# Side-chain changes at the interface of a nanobody with ComFB

The target was the competence protein ComFB from Spirochaetota, in a sequence that may represent one domain of it. Its modelled binding site comprised two largely helical stretches and adjoining loop residues, where acidic side chains lay beside hydrophobic ones.

Target sequence: MNEIKNEVEEVVFQELEKKLNAISDEDICKCKDCVRDMACYALNQIRPRYTVSLLGSLYTRAETDTLINDIQDIVGKAIEKISQNPLHNKS

The binder was a nanobody (VHH) of 116 residues, numbered here sequentially and not by an antibody scheme.

Starting sequence: QLQLVESGGGLVQAGGSMRLSCAASGTSLIIRMGWHRQAPGKQRELVAKISYRSINYDDSVKGRFTISRDNTKNTVYLQMNSLKVEDTAVYYCAAVTVENPGWSYWGQGTQVTVSS

Here is the predicted structure of the unmutated complex.
Amino acid sequence: MNEIKNEVEEVVFQELEKKLNAISDEDICKCKDCVRDMACYALNQIRPRYTVSLLGSLYTRAETDTLINDIQDIVGKAIEKISQNPLHNKS
Amino acid sequence: QLQLVESGGGLVQAGGSMRLSCAASGTSLIIRMGWHRQAPGKQRELVAKISYRSINYDDSVKGRFTISRDNTKNTVYLQMNSLKVEDTAVYYCAAVTVENPGWSYWGQGTQVTVSS
């Protein structure tokens, strides 16, 4: 199913990268496992928006952009939640 | 959108102990909190900071002061033991949020006076 795309993923990844770049490495762990956990936590809080066409993608992206403040809040919460209890502690 | 309120300051004899509290209210997500102090005629200096990953102290207070955080009350504490006259200062709580990096939020300050 290479043509099926969840448009929320790209927005979440962009917002996560932006917020993480603004935070010092001294304050939170940014290892690959923690960042993936943050992304998953955030995506699980957001209704998926699947598309298969260019026109559907454009409309879905516009809807996702109107929810940007909600997505930003969810991404911030994901950072907080994972940072309080990092799952990488076994390594 | 973040307010910090310090409490717990006052007068204490040298060698004594005191605990400061800083309650945070608002919608911002706090990633680091800290205590700074400013003695008369001196520049404000970092005393202790706490984040999700680390705790750090100024050398002058190591072993005597302990910073801790209660996420259920969104509150940070500074336990000050073995107080010295040179610890006399106004103590300020400060915070760094996800949205505003750097020490962007400050409390009003609380006076700590250590008498000999």

Each variant was made from, and compared with, the best design up to that point, termed the parent. All structures and outcomes were computed predictions, and none came from an assay.

## CDR1 and CDR2 at the acidic stretch

For the binder carrying R32H, in CDR1, the predicted association with the target was disfavored relative to the parent. R32 had rested against target D27 and formed a salt bridge with it. Histidine is shorter and mostly neutral, so loss of that charge pairing was a plausible cause, although the variant could not be placed reliably on the target.

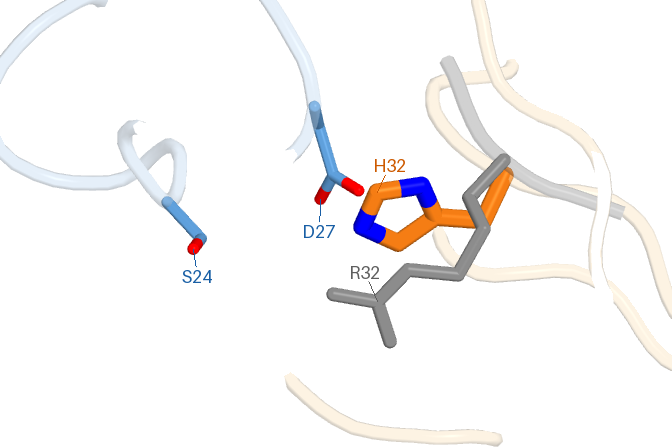
R32H near target S24 and D27, overlaid on the parent's pose, with the old side chain gray, the new one orange and target residues blue. Dashes in these pictures mark polar contacts in a single prediction; the description keeps to bonds found in a majority of the models.

With S51H/Y52S/R53F, in CDR2, predicted binding went down. In the parent, all three residues had hydrogen-bonded to the backbone of target D27. Binder Y52 also bonded to target E80 and lay against S83 and Q84, while binder R53 bonded to the backbone of target D25 and ran along E26 to C29. No dependable arrangement emerged for the variant, and the effects of enlarging position 51, trimming 52 and neutralizing 53 could not be separated.

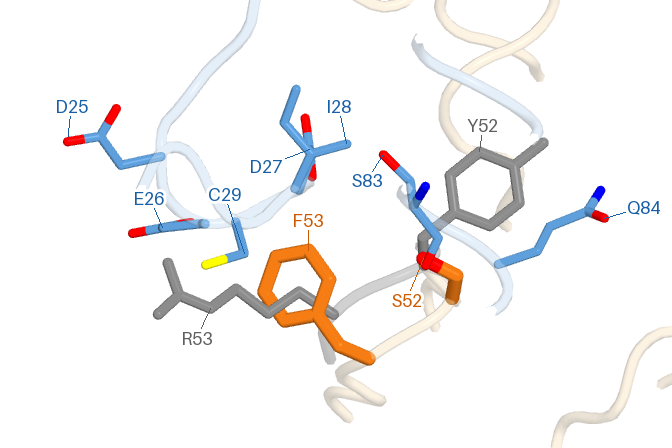
R53F and Y52S on the parent's pose, with target D25 to C29, S83 and Q84.

With R32N applied, binding was predicted to be reduced. Asparagine can donate hydrogen bonds, but it has neither the reach nor the charge with which arginine had engaged target D27. Its own contacts remained uncertain. As with histidine, a shorter polar residue appeared to be a poor substitute in this parent.

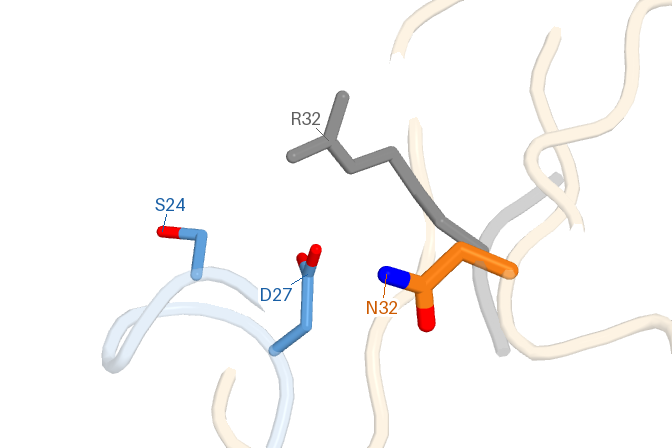
R32N superimposed on the parent's pose, beside target S24 and D27.

For the binder carrying R53N, the modelled association was less favorable than the parent's. The arginine had extended along target E26, D27, I28 and C29, with hydrogen bonds to the backbone at D25 and D27. The variant had no well-defined position, but asparagine presumably covered less of this stretch and offered no positive charge to complement its acidity.

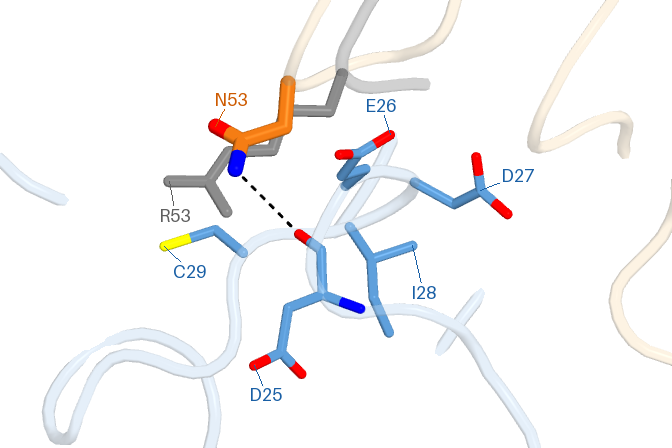
R53N with target residues D25 to C29.

Computed binding also went down with R53S, for which no trustworthy complex was obtained. Serine could in principle retain the main-chain hydrogen bond to target D27, since that bond uses no side-chain atoms. The two single changes at position 53 therefore suggested that the arginine side chain itself mattered, through its length, its charge or both.

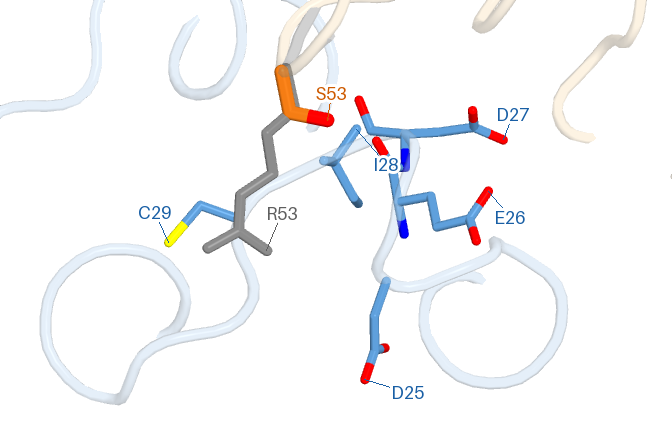
R53S placed on the parent's pose, alongside target D25 to C29.

## CDR3 and the hydrophobic surface

With G102R applied, in CDR3, binding was predicted to be enhanced, and this variant became the parent. Neither residue at position 102 held a steady contact with the target. Elsewhere, binder I31 gained packing against target I28, binder Y52 exchanged target S83 and Q84 for D27 and C29, and binder R53 lost its contact with target I28. An added positive charge may have suited the acidic site, or replacing glycine may have restrained the loop, but no direct contact explained the gain.

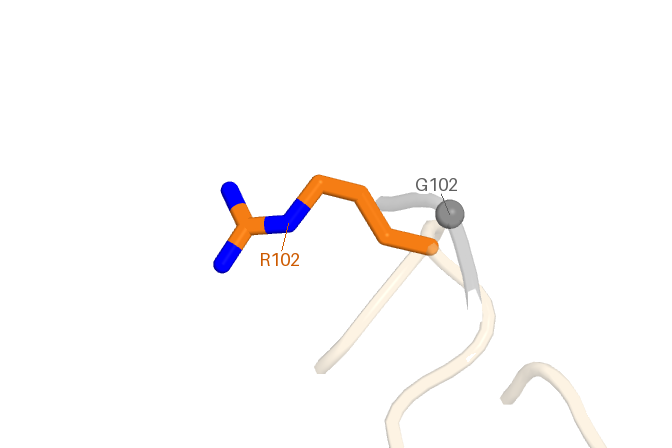
G102R, with no target residue near enough to be drawn.

For the binder carrying I31Y, in CDR1, the predicted association was on par with the parent, and the change was not kept. Isoleucine had touched target I23, D27 and I28, whereas tyrosine retained only I23 and D27. The binder shifted, gaining hydrogen bonds from S51 and Y52 to target D27 but losing the salt bridge between its K49 and target E26. The larger ring seemed to be accommodated through rearrangements that roughly cancelled out.

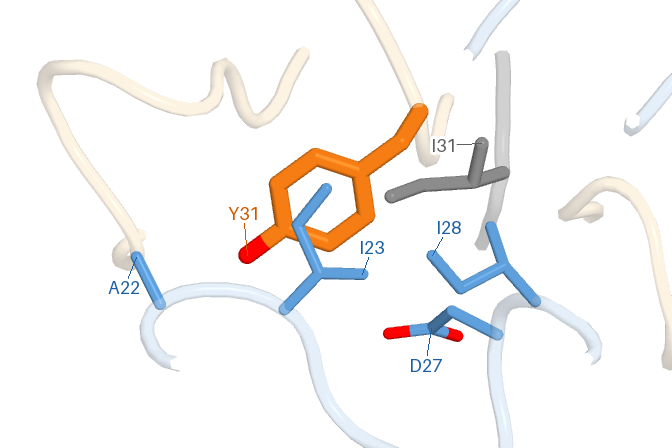
I31Y among target A22, I23, D27 and I28.

With V98F, in CDR3, modelled binding went down. In the current parent, V98 sat against target G76, I79 and E80, where the glycine leaves the helix open to close approach. A phenyl ring may have been too bulky for so close a fit, though the variant's placement was too uncertain to show this.

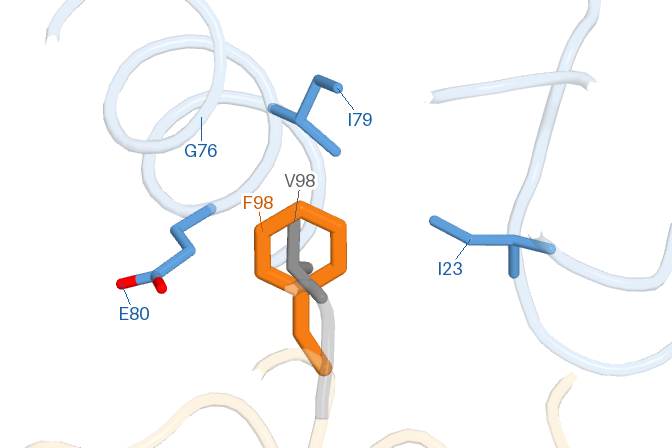
V98F facing target I23, G76, I79 and E80.

With V98I applied, binding was again expected to be reduced. Isoleucine preserves the branching and hydrophobicity of valine and adds only a methylene group, yet the contacts with target G76, I79 and E80 gave way to an unresolved interface. Taken with V98F, this implied little room for extra bulk at position 98.

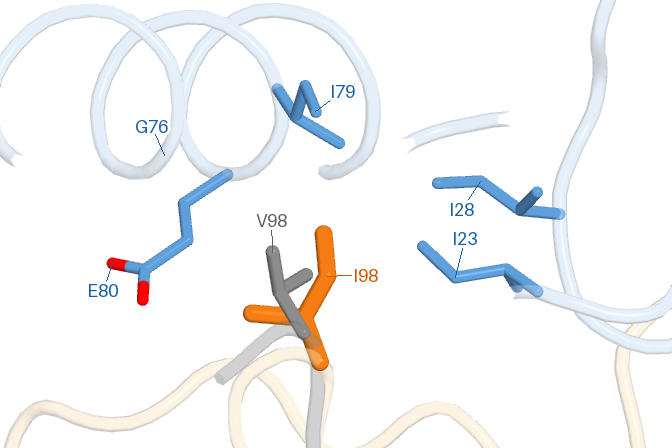
V98I with target I23, I28, G76, I79 and E80.

## CDR2 against the target backbone

For the binder carrying S51K, the computed association was strongly disfavored relative to the parent. There, the small serine hydrogen-bonded to the backbone of target E26 and nestled against D27. Lysine might seem a natural partner for these acidic residues, but the variant found no reliable docking arrangement. Close approach to the backbone was probably worth more here than complementary charge.

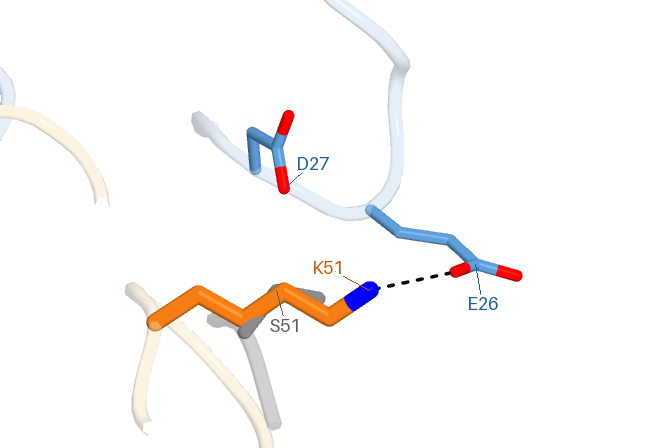
S51K next to target E26 and D27.

Predicted binding likewise fell sharply with S51R, whose contacts could not be assigned. Like lysine, arginine replaced the compact hydroxyl side chain beside target E26 and D27 with a long cationic one. The agreement between these variants pointed to crowding, loss of the serine hydrogen bond, or both.

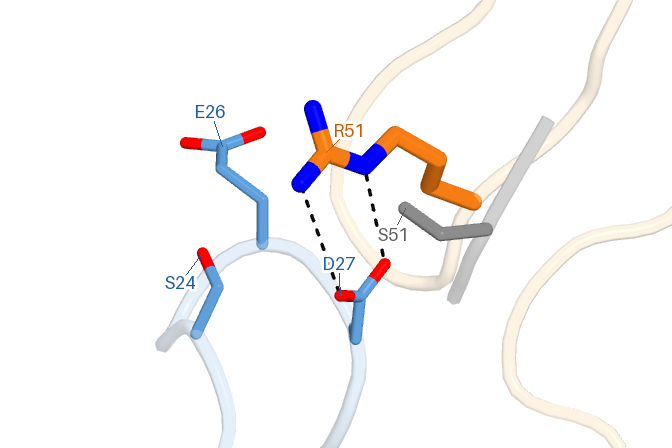
S51R near target S24, E26 and D27.

## The helical face and the edge of CDR2

With L29H applied, in CDR1, binding was predicted to be enhanced, and the change was carried forward alongside G102R. Leucine had simply leaned on target E80 and Q84. Histidine hydrogen-bonded to the side chains of target D73 and E80 and to the backbone of D73, while packing against G76, K77 and E80. A ring bearing polar nitrogens probably suited this charged helical face better than a hydrocarbon did. The binder also moved, and its Y52 recovered a main-chain bond to target D27 and packing against S83 and Q84.

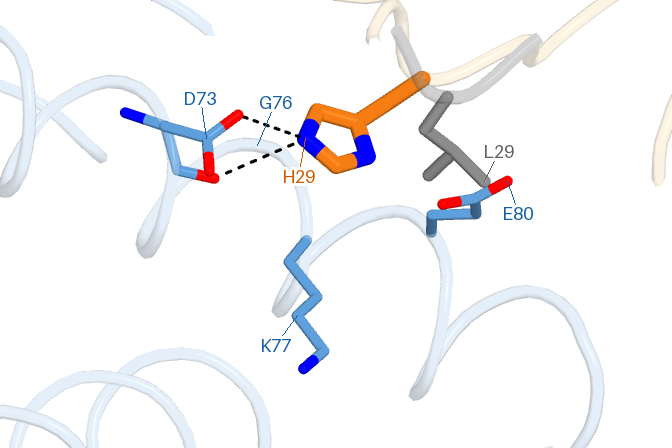
L29H with target D73, G76, K77 and E80, the earlier binder overlaid on the new pose.

For the binder carrying S54T, in CDR2, the modelled association matched that of the parent, which was retained. Threonine preserved the serine's hydrogen bond to the backbone of target E26 and added some packing against that residue. Either small hydroxyl residue apparently served, with no evident benefit from the extra methyl group.

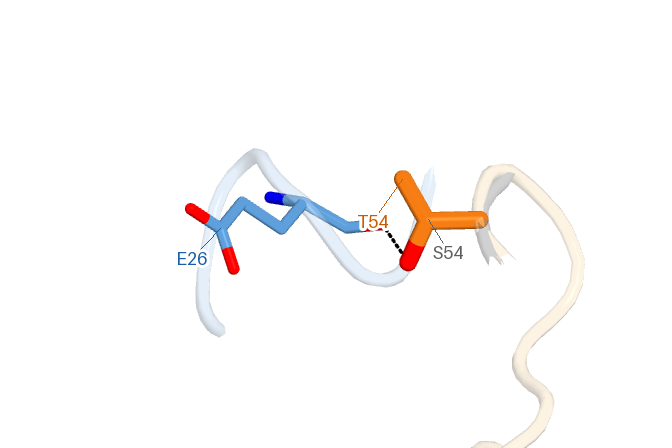
S54T beside target E26.

## The combined surface of the CDR loops

With H29W/I31Y/R53W, predicted binding dropped steeply, and no credible complex emerged. In the parent, binder H29 had bonded to target D73 and E80, binder I31 had contacted target I23 and I28, and binder R53 had followed the acidic stretch. Large aromatic groups at all three positions may have crowded the interface while sacrificing polar interactions. I31Y alone had been neutral in an earlier parent, which cast suspicion on the tryptophans without isolating either.

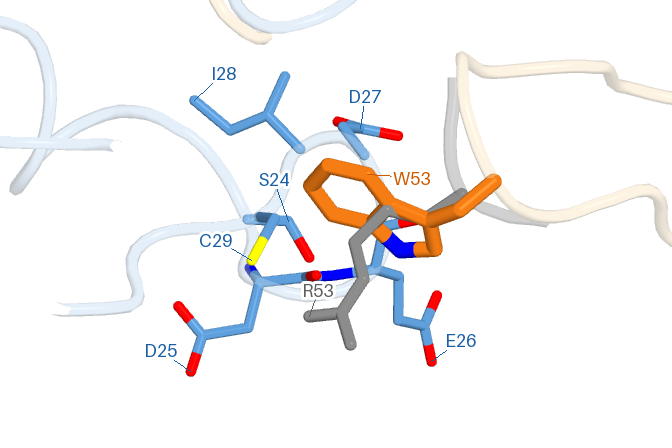
The R53W change on the parent's pose, with target S24 to C29.

With H29L/V98Y/E99S applied, binding was expected to be greatly reduced, and the binder's position was uncertain. The reversion to leucine removed the ring that had bonded to target D73 and E80. Tyrosine added bulk where binder V98 had met target K19, I23, G76 and I79. Both changes ran against earlier trends. E99S removed a negative charge close to target D73, which might have relieved repulsion, but any such benefit was hidden in the combination.

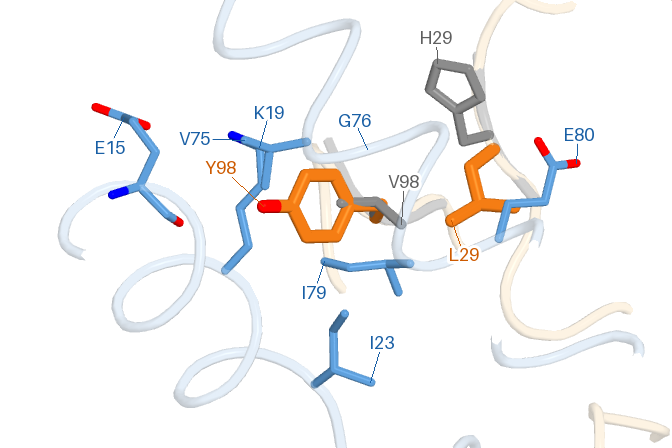
H29L and V98Y on the parent's pose, with target residues including K19, I23, G76, I79 and E80.

For the binder carrying R32V/V98G/N100Y, the predicted association was favored over the parent, and all three changes were kept. V32 still lay against target D27, though without the salt bridge. G98 only grazed target K18, K19, A22 and I23, giving up the valine's packing. Whereas N100 had made no persistent contact, Y100 rested on target A22 and hydrogen-bonded to the backbone of K18 and A22.

The binder shifted as well: its I31 left target I28 for I79 and E80, its H29 added packing against target D73, and its Y52 lost the main-chain bond to target D27. Removing the side chain at position 98 may have let CDR3 bring the tyrosine onto the helix, but no single change could be credited. The salt bridge from R32 was evidently dispensable in this setting.

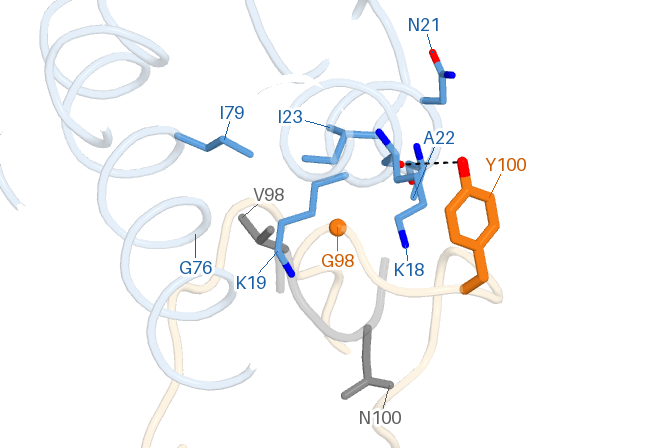
V98G and N100Y with target K18, K19, N21, A22, I23, G76 and I79.

## The interface as a whole

The best design carried L29H/R32V/V98G/N100Y/G102R. Its predicted binding was far better than that of the starting design, although the interface was modelled with only moderate confidence. Binder R102, which had no steady partner when introduced, now bonded to the backbone of target A22 and touched A22 and S24.

Final sequence: QLQLVESGGGLVQAGGSMRLSCAASGTSHIIVMGWHRQAPGKQRELVAKISYRSINYDDSVKGRFTISRDNTKNTVYLQMNSLKVEDTAVYYCAAVTGEYPRWSYWGQGTQVTVSS

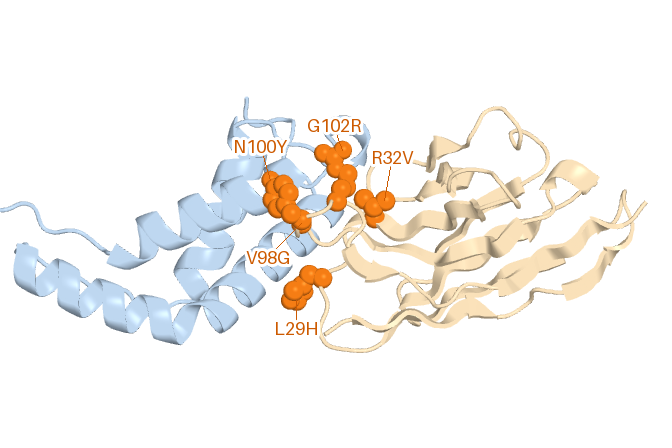
The final complex, with the target pale blue, the binder pale orange and side chains that differ from the start as orange spheres.

Along the target's acidic stretch, from D25 to C29, the predictions favored a CDR2 that combined backbone hydrogen bonds with well-placed positive charge. This meant serine at binder position 51, arginine at 53 and serine or threonine at 54. Binder K49, never varied, formed salt bridges with target E26 and D27, and binder Y52, never varied alone, lay against target S83 and Q84.

In CDR1, the predictions favored histidine at position 29 to bridge target D73 and E80, with isoleucine or tyrosine at 31 against target I23. In CDR3 they favored arginine at 102, and glycine at 98 with tyrosine at 100 near target A22, a pair supported only in combination with valine at 32. The changes to avoid, on the same computed evidence, were long basic side chains at 51, residues larger than valine at 98, replacement of R53, and histidine or asparagine as lone substitutes at 32.